# Minibinder interface with an Amycolatopsis anti-sigma factor antagonist

This site on an Amycolatopsis anti-sigma factor antagonist poses a mixed chemical problem. Much of its surface is nonpolar, but arginines and aspartates lie among the hydrophobic side chains, so a binder has to cover greasy patches while accommodating the charges beside them.

Target sequence: MNTPFPAVSVPAELTITTTDHEGARVLTPVGDLDAATAHVFAEALTDAVELGRPVVADLSRVEFLGCAGIRALFTAHDRAVSFTVVCDGARSLRRCLDVTGASAMVAVHPTLSRALAAAVAS

Starting binder, 64 residues: PKNFTREEIKARVRMVPELVLQGRPQEAGRLFKALLSIMSEESDVLFDEVLNSEEIKREFPELN

Computed backbone of the complex, before any changes:
Amino acid sequence: MNTPFPAVSVPAELTITTTDHEGARVLTPVGDLDAATAHVFAEALTDAVELGRPVVADLSRVEFLGCAGIRALFTAHDRAVSFTVVCDGARSLRRCLDVTGASAMVAVHPTLSRALAAAVAS
Amino acid sequence: PKNFTREEIKARVRMVPELVLQGRPQEAGRLFKALLSIMSEESDVLFDEVLNSEEIKREFPELN
Repeated sequence: MNTPFPAVSVPAELTITTTDHEGARVLTPVGDLDAATAHVFAEALTDAVELGRPVVADLSRVEFLGCAGIRALFTAHDRAVSFTVVCDGARSLRRCLDVTGASAMVAVHPTLSRALAAAVAS
Repeated sequence: PKNFTREEIKARVRMVPELVLQGRPQEAGRLFKALLSIMSEESDVLFDEVLNSEEIKREFPELN
């Protein structure tokens, strides 16, 4: 049995957990970072960056990363005293960071511990 | 910010991963960042659809 159309998608939800680790502010979004949700992520990153401490965006719980989400990463990169990103290299989400060259612009690490070490070292 | 047509987006999407394949990922990232700085939010949905389309994935299989 085939459906001729995909199911109607519900509006994407995004939840962001904010924690402090080793002097860095860590943001952990859960869900999709797309055109509908990226503004929530961008606002959270802005708040974190304005503290003047290292910021880590942990994408381990992100299901989809669109260009709107990458725009937020670039803005944080430009404004933070130190900014690193967590994304395991085995994840399909890493593809969009790689094919766009974003991973050559923003420091991406496979684990939170590595991203934290890099963020606080600077 | 500018609303891009689907064809304008397809042309830009192809340029970026091509630079990555040429071993120039920093230049790809700078181009992509510049593109994002002039794109309207309305164009983001279309950009994502094009970037993740089977047409583009087939064009750059080394990056999938």

In the starting design, binder helix 2 lies against target C67, I70, R71 and F74. Helix 3 runs from target F64 and C67 toward R95, and helix 1 reaches target T100. All structures and outcomes here are computed predictions, with no laboratory measurement behind them. Each variant is made from the current lead, the best design up to that point, and compared with it.

## Helix 2 and the surface around target F74

The first variant changes K to V at position 33, where the binder's lysine rests against target F74 and forms a salt bridge with D78. One would expect this variant to bind about as tightly as the current lead. Valine keeps the F74 contact without the bridge, and binder P17 picks up target V99. The charge pair seems to add little, but the mutation is not carried forward.

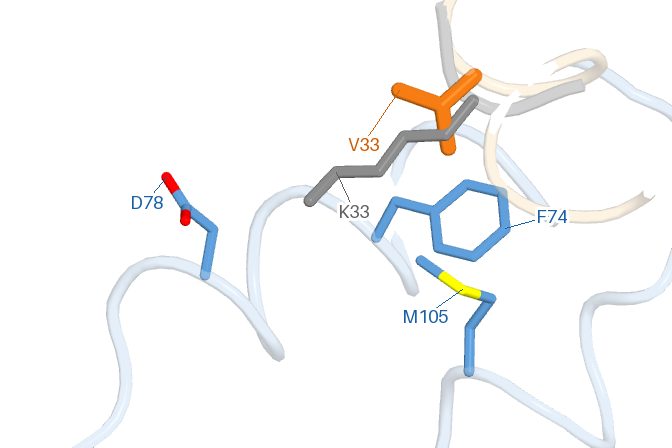
K to V at position 33 with target F74, D78 and M105; in close-ups, the old side chain is gray, the new one orange and target residues blue. These views use one predicted model apiece and draw its polar contacts as dashes; the discussion ignores those that don't recur across predictions.

Binder L36 packs against target C67, I70, R71 and F74, with a backbone hydrogen bond to R71. The binder is modified by L to M at position 36, and its predicted affinity holds steady. Methionine loses I70 but keeps the rest, while binder P17 gains target V99 and binder D48 packs against C67. A flexible hydrophobic chain appears to be a fair substitute here. The lead is unchanged.

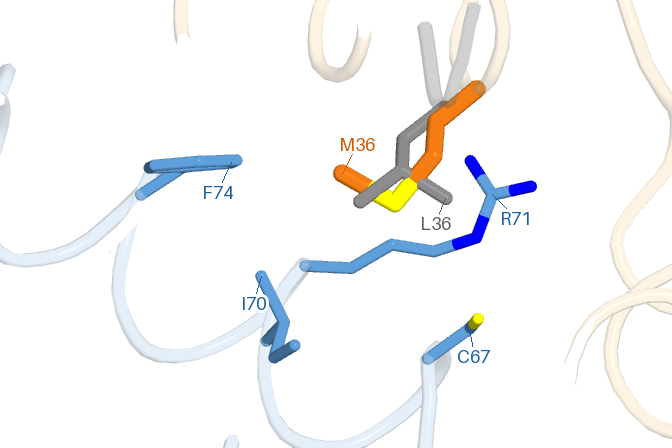
L to M at position 36, with target C67, I70, R71 and F74.

The next variant combines F to M at position 32 with D to N at position 48. Binder F32 touches target C67, I70, F74 and T100. D48, in helix 3, sits against target F64 and G66 and hydrogen-bonds to the C67 backbone. The pair is expected to weaken the complex. M32 retains only F74 and T100, N48 has no stable contact, and binder N52, K57 and N64 all lose target R95. This suggests a loosening along helix 3, though the variant cannot separate the two mutations. Neither is kept.

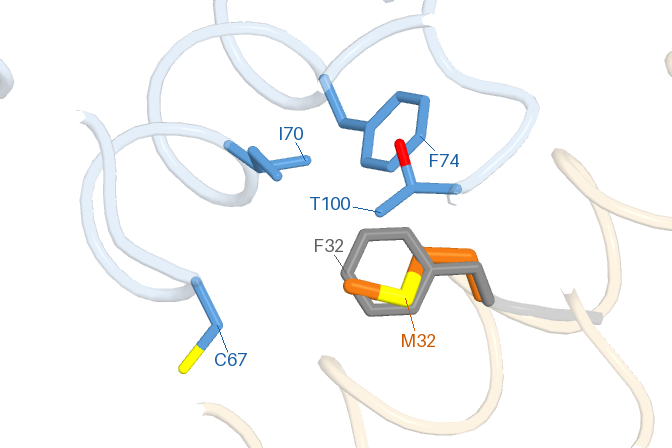
F to M at position 32, with target C67, I70, F74 and T100.

When F to L at position 32 is applied alone, replacing the ring that spans target C67, I70, F74 and T100, binding should strengthen. Leucine touches just F74 and T100. Binder V20 gains target V99 and binder N64 gains a backbone hydrogen bond to R95, while P25 and Q26 leave target A104 and L51 loses its backbone bond to R95. The smaller side chain may let the helices settle more comfortably against the target. This variant becomes the current lead.

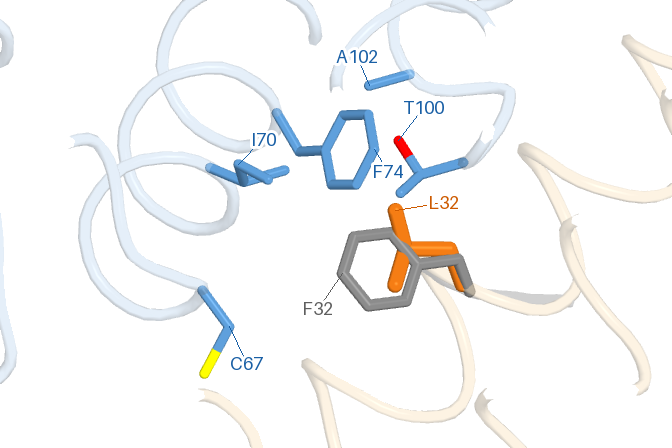
F to L at position 32, with target C67, I70, F74, T100 and A102.

When K to R at position 33 is introduced into this lead, in place of the lysine on target F74 and D78, predicted binding declines. Arginine keeps both the packing and the salt bridge, and binder P25 regains target A104. The contacts do not explain the decline, and lysine stays.

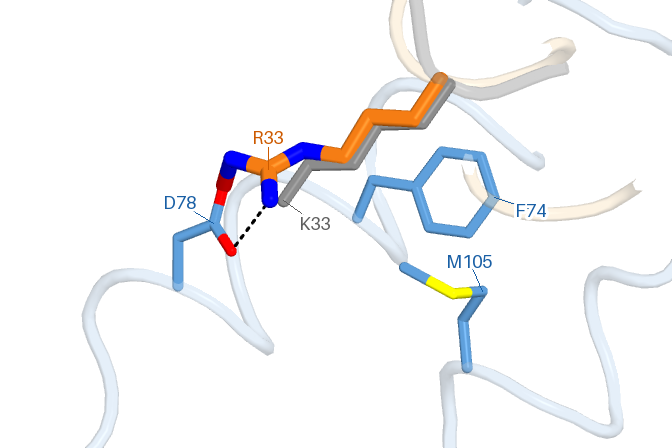
K to R at position 33, with target F74, D78 and M105.

## The target stretch from R95 to M105 and its neighbors

L to I at position 63 alters a binder loop residue that lies against target C96 and V99. In the prediction, this variant underperforms the current lead. Isoleucine holds V99 but loses C96, while binder Q26 gains target A104. Branching closer to the backbone probably shortens the side chain's useful reach, so leucine is retained.

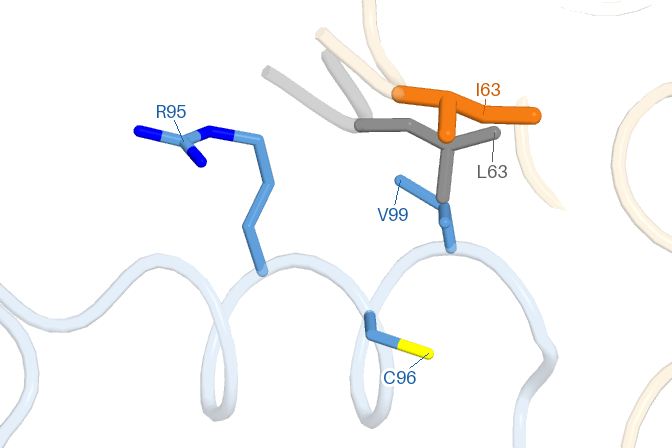
L to I at position 63, with target R95, C96 and V99.

Another variant pairs P to V at position 17 with L to W at position 36. In the lead, P17 of helix 1 rests on target V99, and L36 covers C67, I70, R71 and F74. One would expect this variant to bind far more weakly. V17 only grazes V99. W36 keeps the leucine's contacts, but binder L32 loses target F74, even as P25 and Q26 gain A104 and M39 gains a backbone hydrogen bond to R71. The bulky indole may displace L32, although the change at 17 could contribute too. Both are dropped.

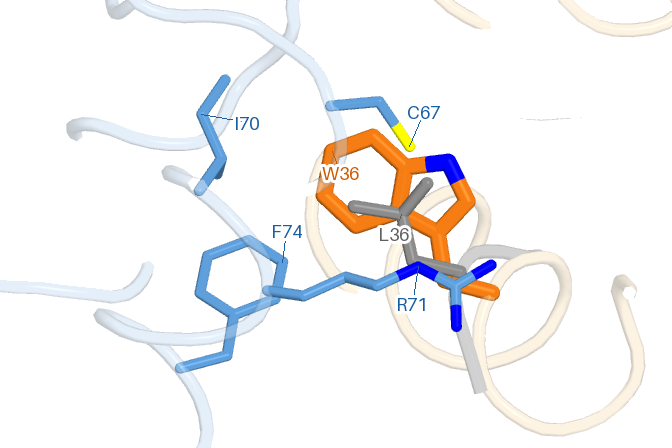
L to W at position 36, with target C67, I70, R71 and F74.

Binder V20 packs against target V99, while Q26 just brushes A104 and M105. With V to K at position 20 and Q to I at position 26, predicted affinity falls. K20 makes only glancing contact with target D98 and V99, forming no salt bridge, and I26 stays as peripheral as the glutamine. Lost hydrophobic packing at 20 is a plausible cause, though neither mutation is tested alone. The lead stands.

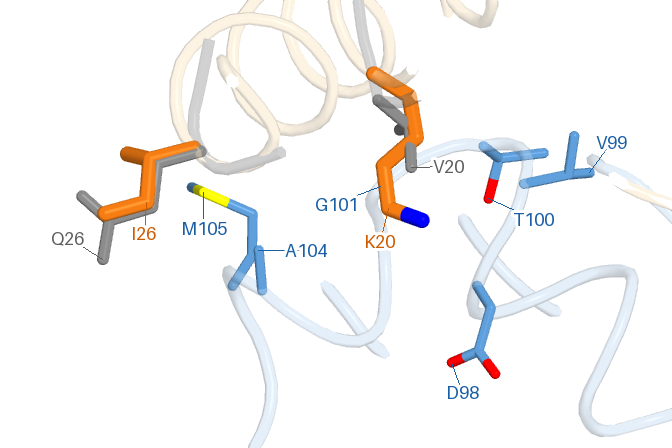
V to K at position 20 and Q to I at position 26, with target D98, V99, T100, G101, A104 and M105.

G to A at position 29 adds a methyl group where binder helix 2 passes lightly over target F74, T100, G101 and M105. The mutation is expected to weaken the complex. Alanine packs against G101 and M105, and binder P25 and Q26 gain A104, but R30 loses M105 and N64 loses its backbone bond to R95. Although alanine generally favors helices, glycine may allow a closer approach here, and it stays.

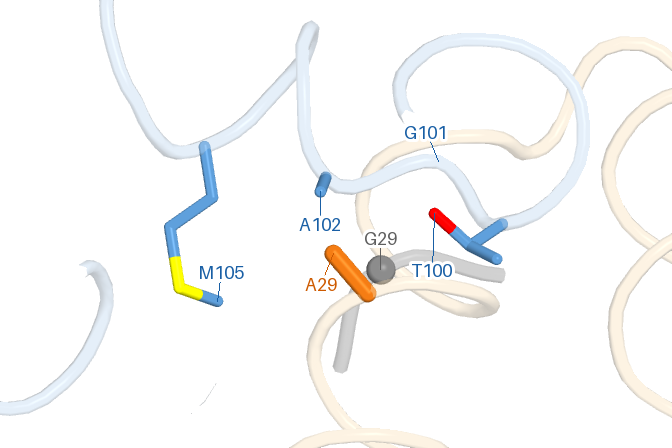
G to A at position 29, with target T100, G101, A102 and M105.

## Helix 3 at target C67, and the start of helix 2

Binder F47, in helix 3, lies against target C67. When F to Y at position 47 is applied, binding should weaken. Tyrosine still touches C67, while binder P25 gains target A104 and L32 gains I70. These contacts show no clear fault, but the added hydroxyl may be costly in a nonpolar setting. The variant is set aside.

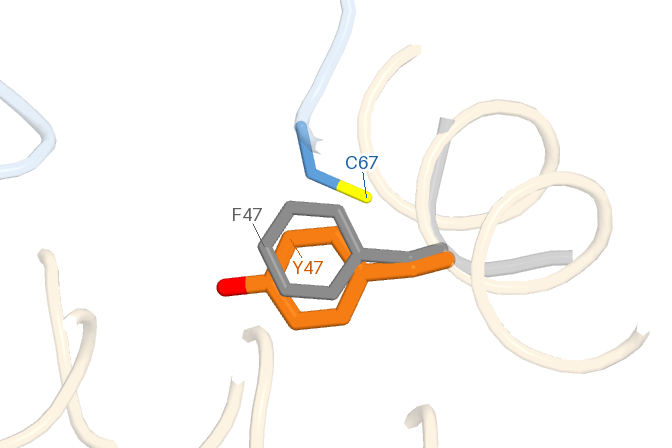
F to Y at position 47, with target C67.

Binder P25, near the start of helix 2, only skims target G101 and A104. When P to F at position 25 is introduced, modelled binding declines. The ring engages those residues no better, although binder L32 gains target A102, L51 gains T100 and L63 forms a backbone hydrogen bond to R95. Proline often suits the first turn of a helix, so the cost may lie in the binder's own shape. Proline is kept.

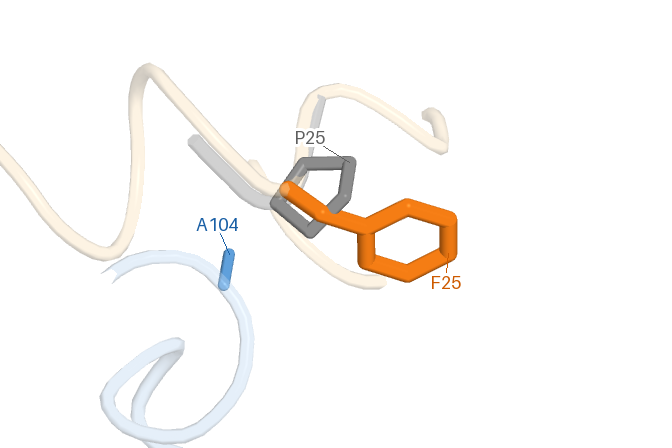
P to F at position 25, with target A104.

D to N at position 48 is now assessed alone, changing the aspartate that touches target F64 and G66 and bonds to the C67 backbone. The variant is predicted to underperform the current lead by a wide margin. Asparagine keeps the hydrogen bond and packs against G66 and C67, but loses F64. Target C67 begins a helix, where exposed backbone NH groups favor a negative charge, so a neutral amide is probably a poorer partner. Aspartate remains.

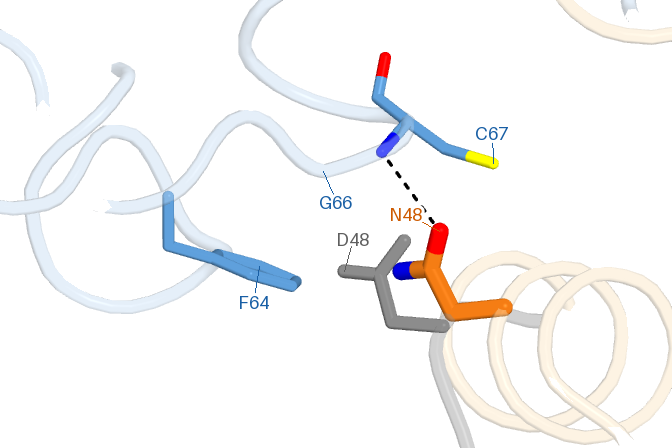
D to N at position 48, with target F64, G66 and C67.

F to Q at position 47 replaces the ring on target C67 with a polar chain. One would expect this variant to bind much more weakly than the lead. Glutamine still reaches C67, but binder D44 loses its packing there, D48 loses target F64, and N64 loses its backbone bond to R95. Together with the tyrosine result, this suggests that a nonpolar ring helps seat helix 3. The mutation is discarded.

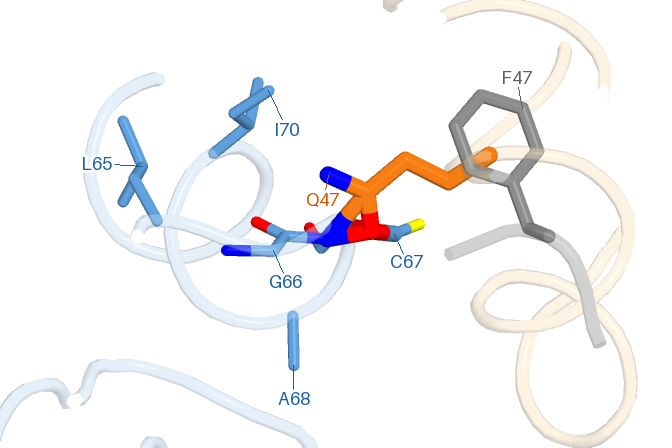
F to Q at position 47, with target L65, G66, C67, A68 and I70.

Binder A28 makes slight contact with target T100 and G101, while F47 lies on C67. The binder is modified by A to E at position 28 and F to L at position 47, and its predicted affinity falls sharply. No reliable bound arrangement emerges, so there are no new contacts to interpret. A charge in a tight space, the missing ring, or both could be responsible. Neither mutation is adopted.

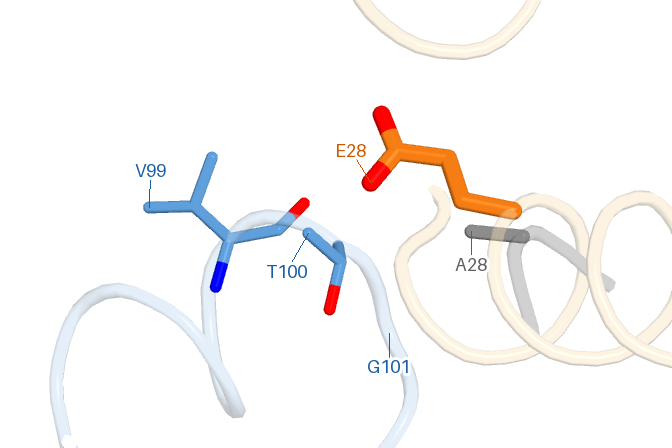
A to E at position 28, with target V99, T100 and G101.

## Helices 1 and 2 across target V99, T100 and F74

V to I at position 16 and P to A at position 17 alter neighboring binder residues that pack against target T100 and V99, respectively. Together they are expected to strengthen the complex. I16 keeps T100, while A17 barely reaches V99. Binder L51 gains target C96 and a backbone hydrogen bond to R95, and P25 gains A104. Binder V20 loses V99, and N64 loses its backbone bond to R95. Isoleucine may fill the space better, and removing proline may relax helix 1, but their effects cannot be separated. Both are carried into the new lead.

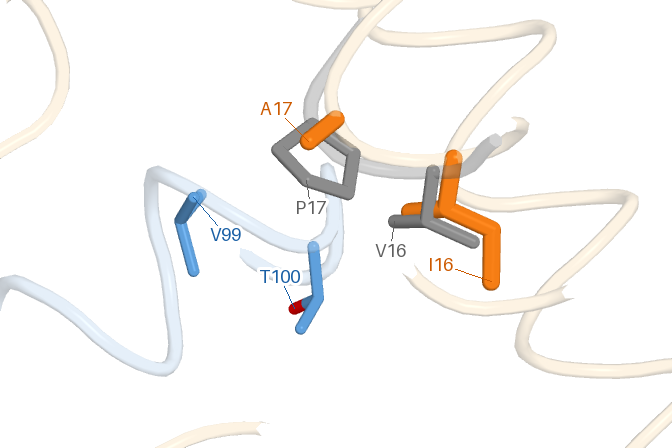
V to I at position 16 and P to A at position 17, with target V99 and T100.

When K to A at position 33 is applied to this lead, removing the lysine that meets target F74 and D78, binding should remain about the same. Alanine still touches F74 but cannot form the salt bridge. As with valine, the bridge appears dispensable, perhaps because water competes for both charges. The lead keeps its lysine.

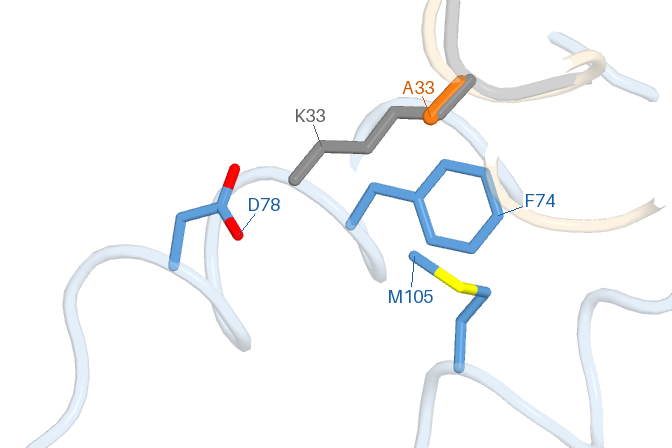
K to A at position 33, with target F74, D78 and M105.

When L to I at position 36 is introduced, at the leucine covering target C67, I70, R71 and F74, predicted binding holds steady. Isoleucine loses C67 but preserves the other contacts, including the backbone hydrogen bond to R71. As with methionine, a hydrophobic side chain of similar size seems sufficient. The lead is unchanged.

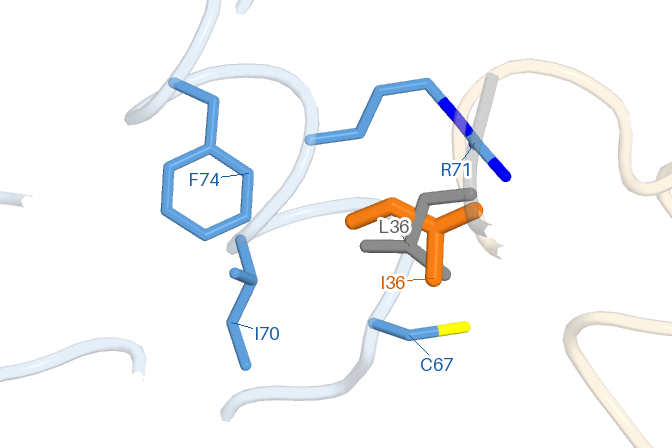
L to I at position 36, with target C67, I70, R71 and F74.

## What the target favors

The best design overall carries V to I at position 16, P to A at position 17 and F to L at position 32. Its modelled interface is confident, and it is predicted to bind far better than the starting design.

Final binder sequence: PKNFTREEIKARVRMIAELVLQGRPQEAGRLLKALLSIMSEESDVLFDEVLNSEEIKREFPELN

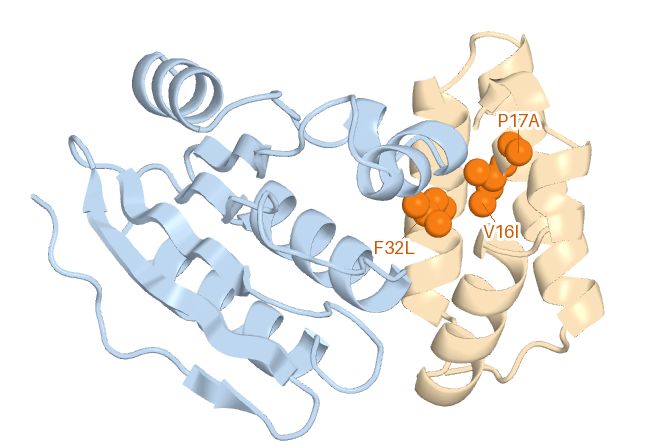
The whole final complex, with the target pale blue, the binder pale orange and side chains that differ from the start shown as orange spheres.

The predictions favor medium-sized hydrophobic residues on binder helix 2: leucine over phenylalanine at 32, against target F74 and T100, and leucine, methionine or isoleucine at 36. Position 33 accepts lysine, valine or alanine, with no need for a salt bridge. On helix 3, they favor phenylalanine at 47 against target C67 and aspartate at 48 against its backbone. Near target C96, V99 and T100, they favor leucine at 63 and the pairing of isoleucine at 16 with alanine at 17. Binder D44 on target R71, and L51, K57 and N64 on R95, also support the modelled interface, though none is mutated here.

The predictions argue against tyrosine or glutamine at 47, asparagine at 48, arginine at 33, isoleucine at 63, and added bulk at P25 or G29. Tryptophan at 36 and new charges at 20 or 28 are suspect, but appear only alongside other mutations. Extra contacts alone are a poor guide on this target, since several variants gain them and are still predicted to bind more weakly.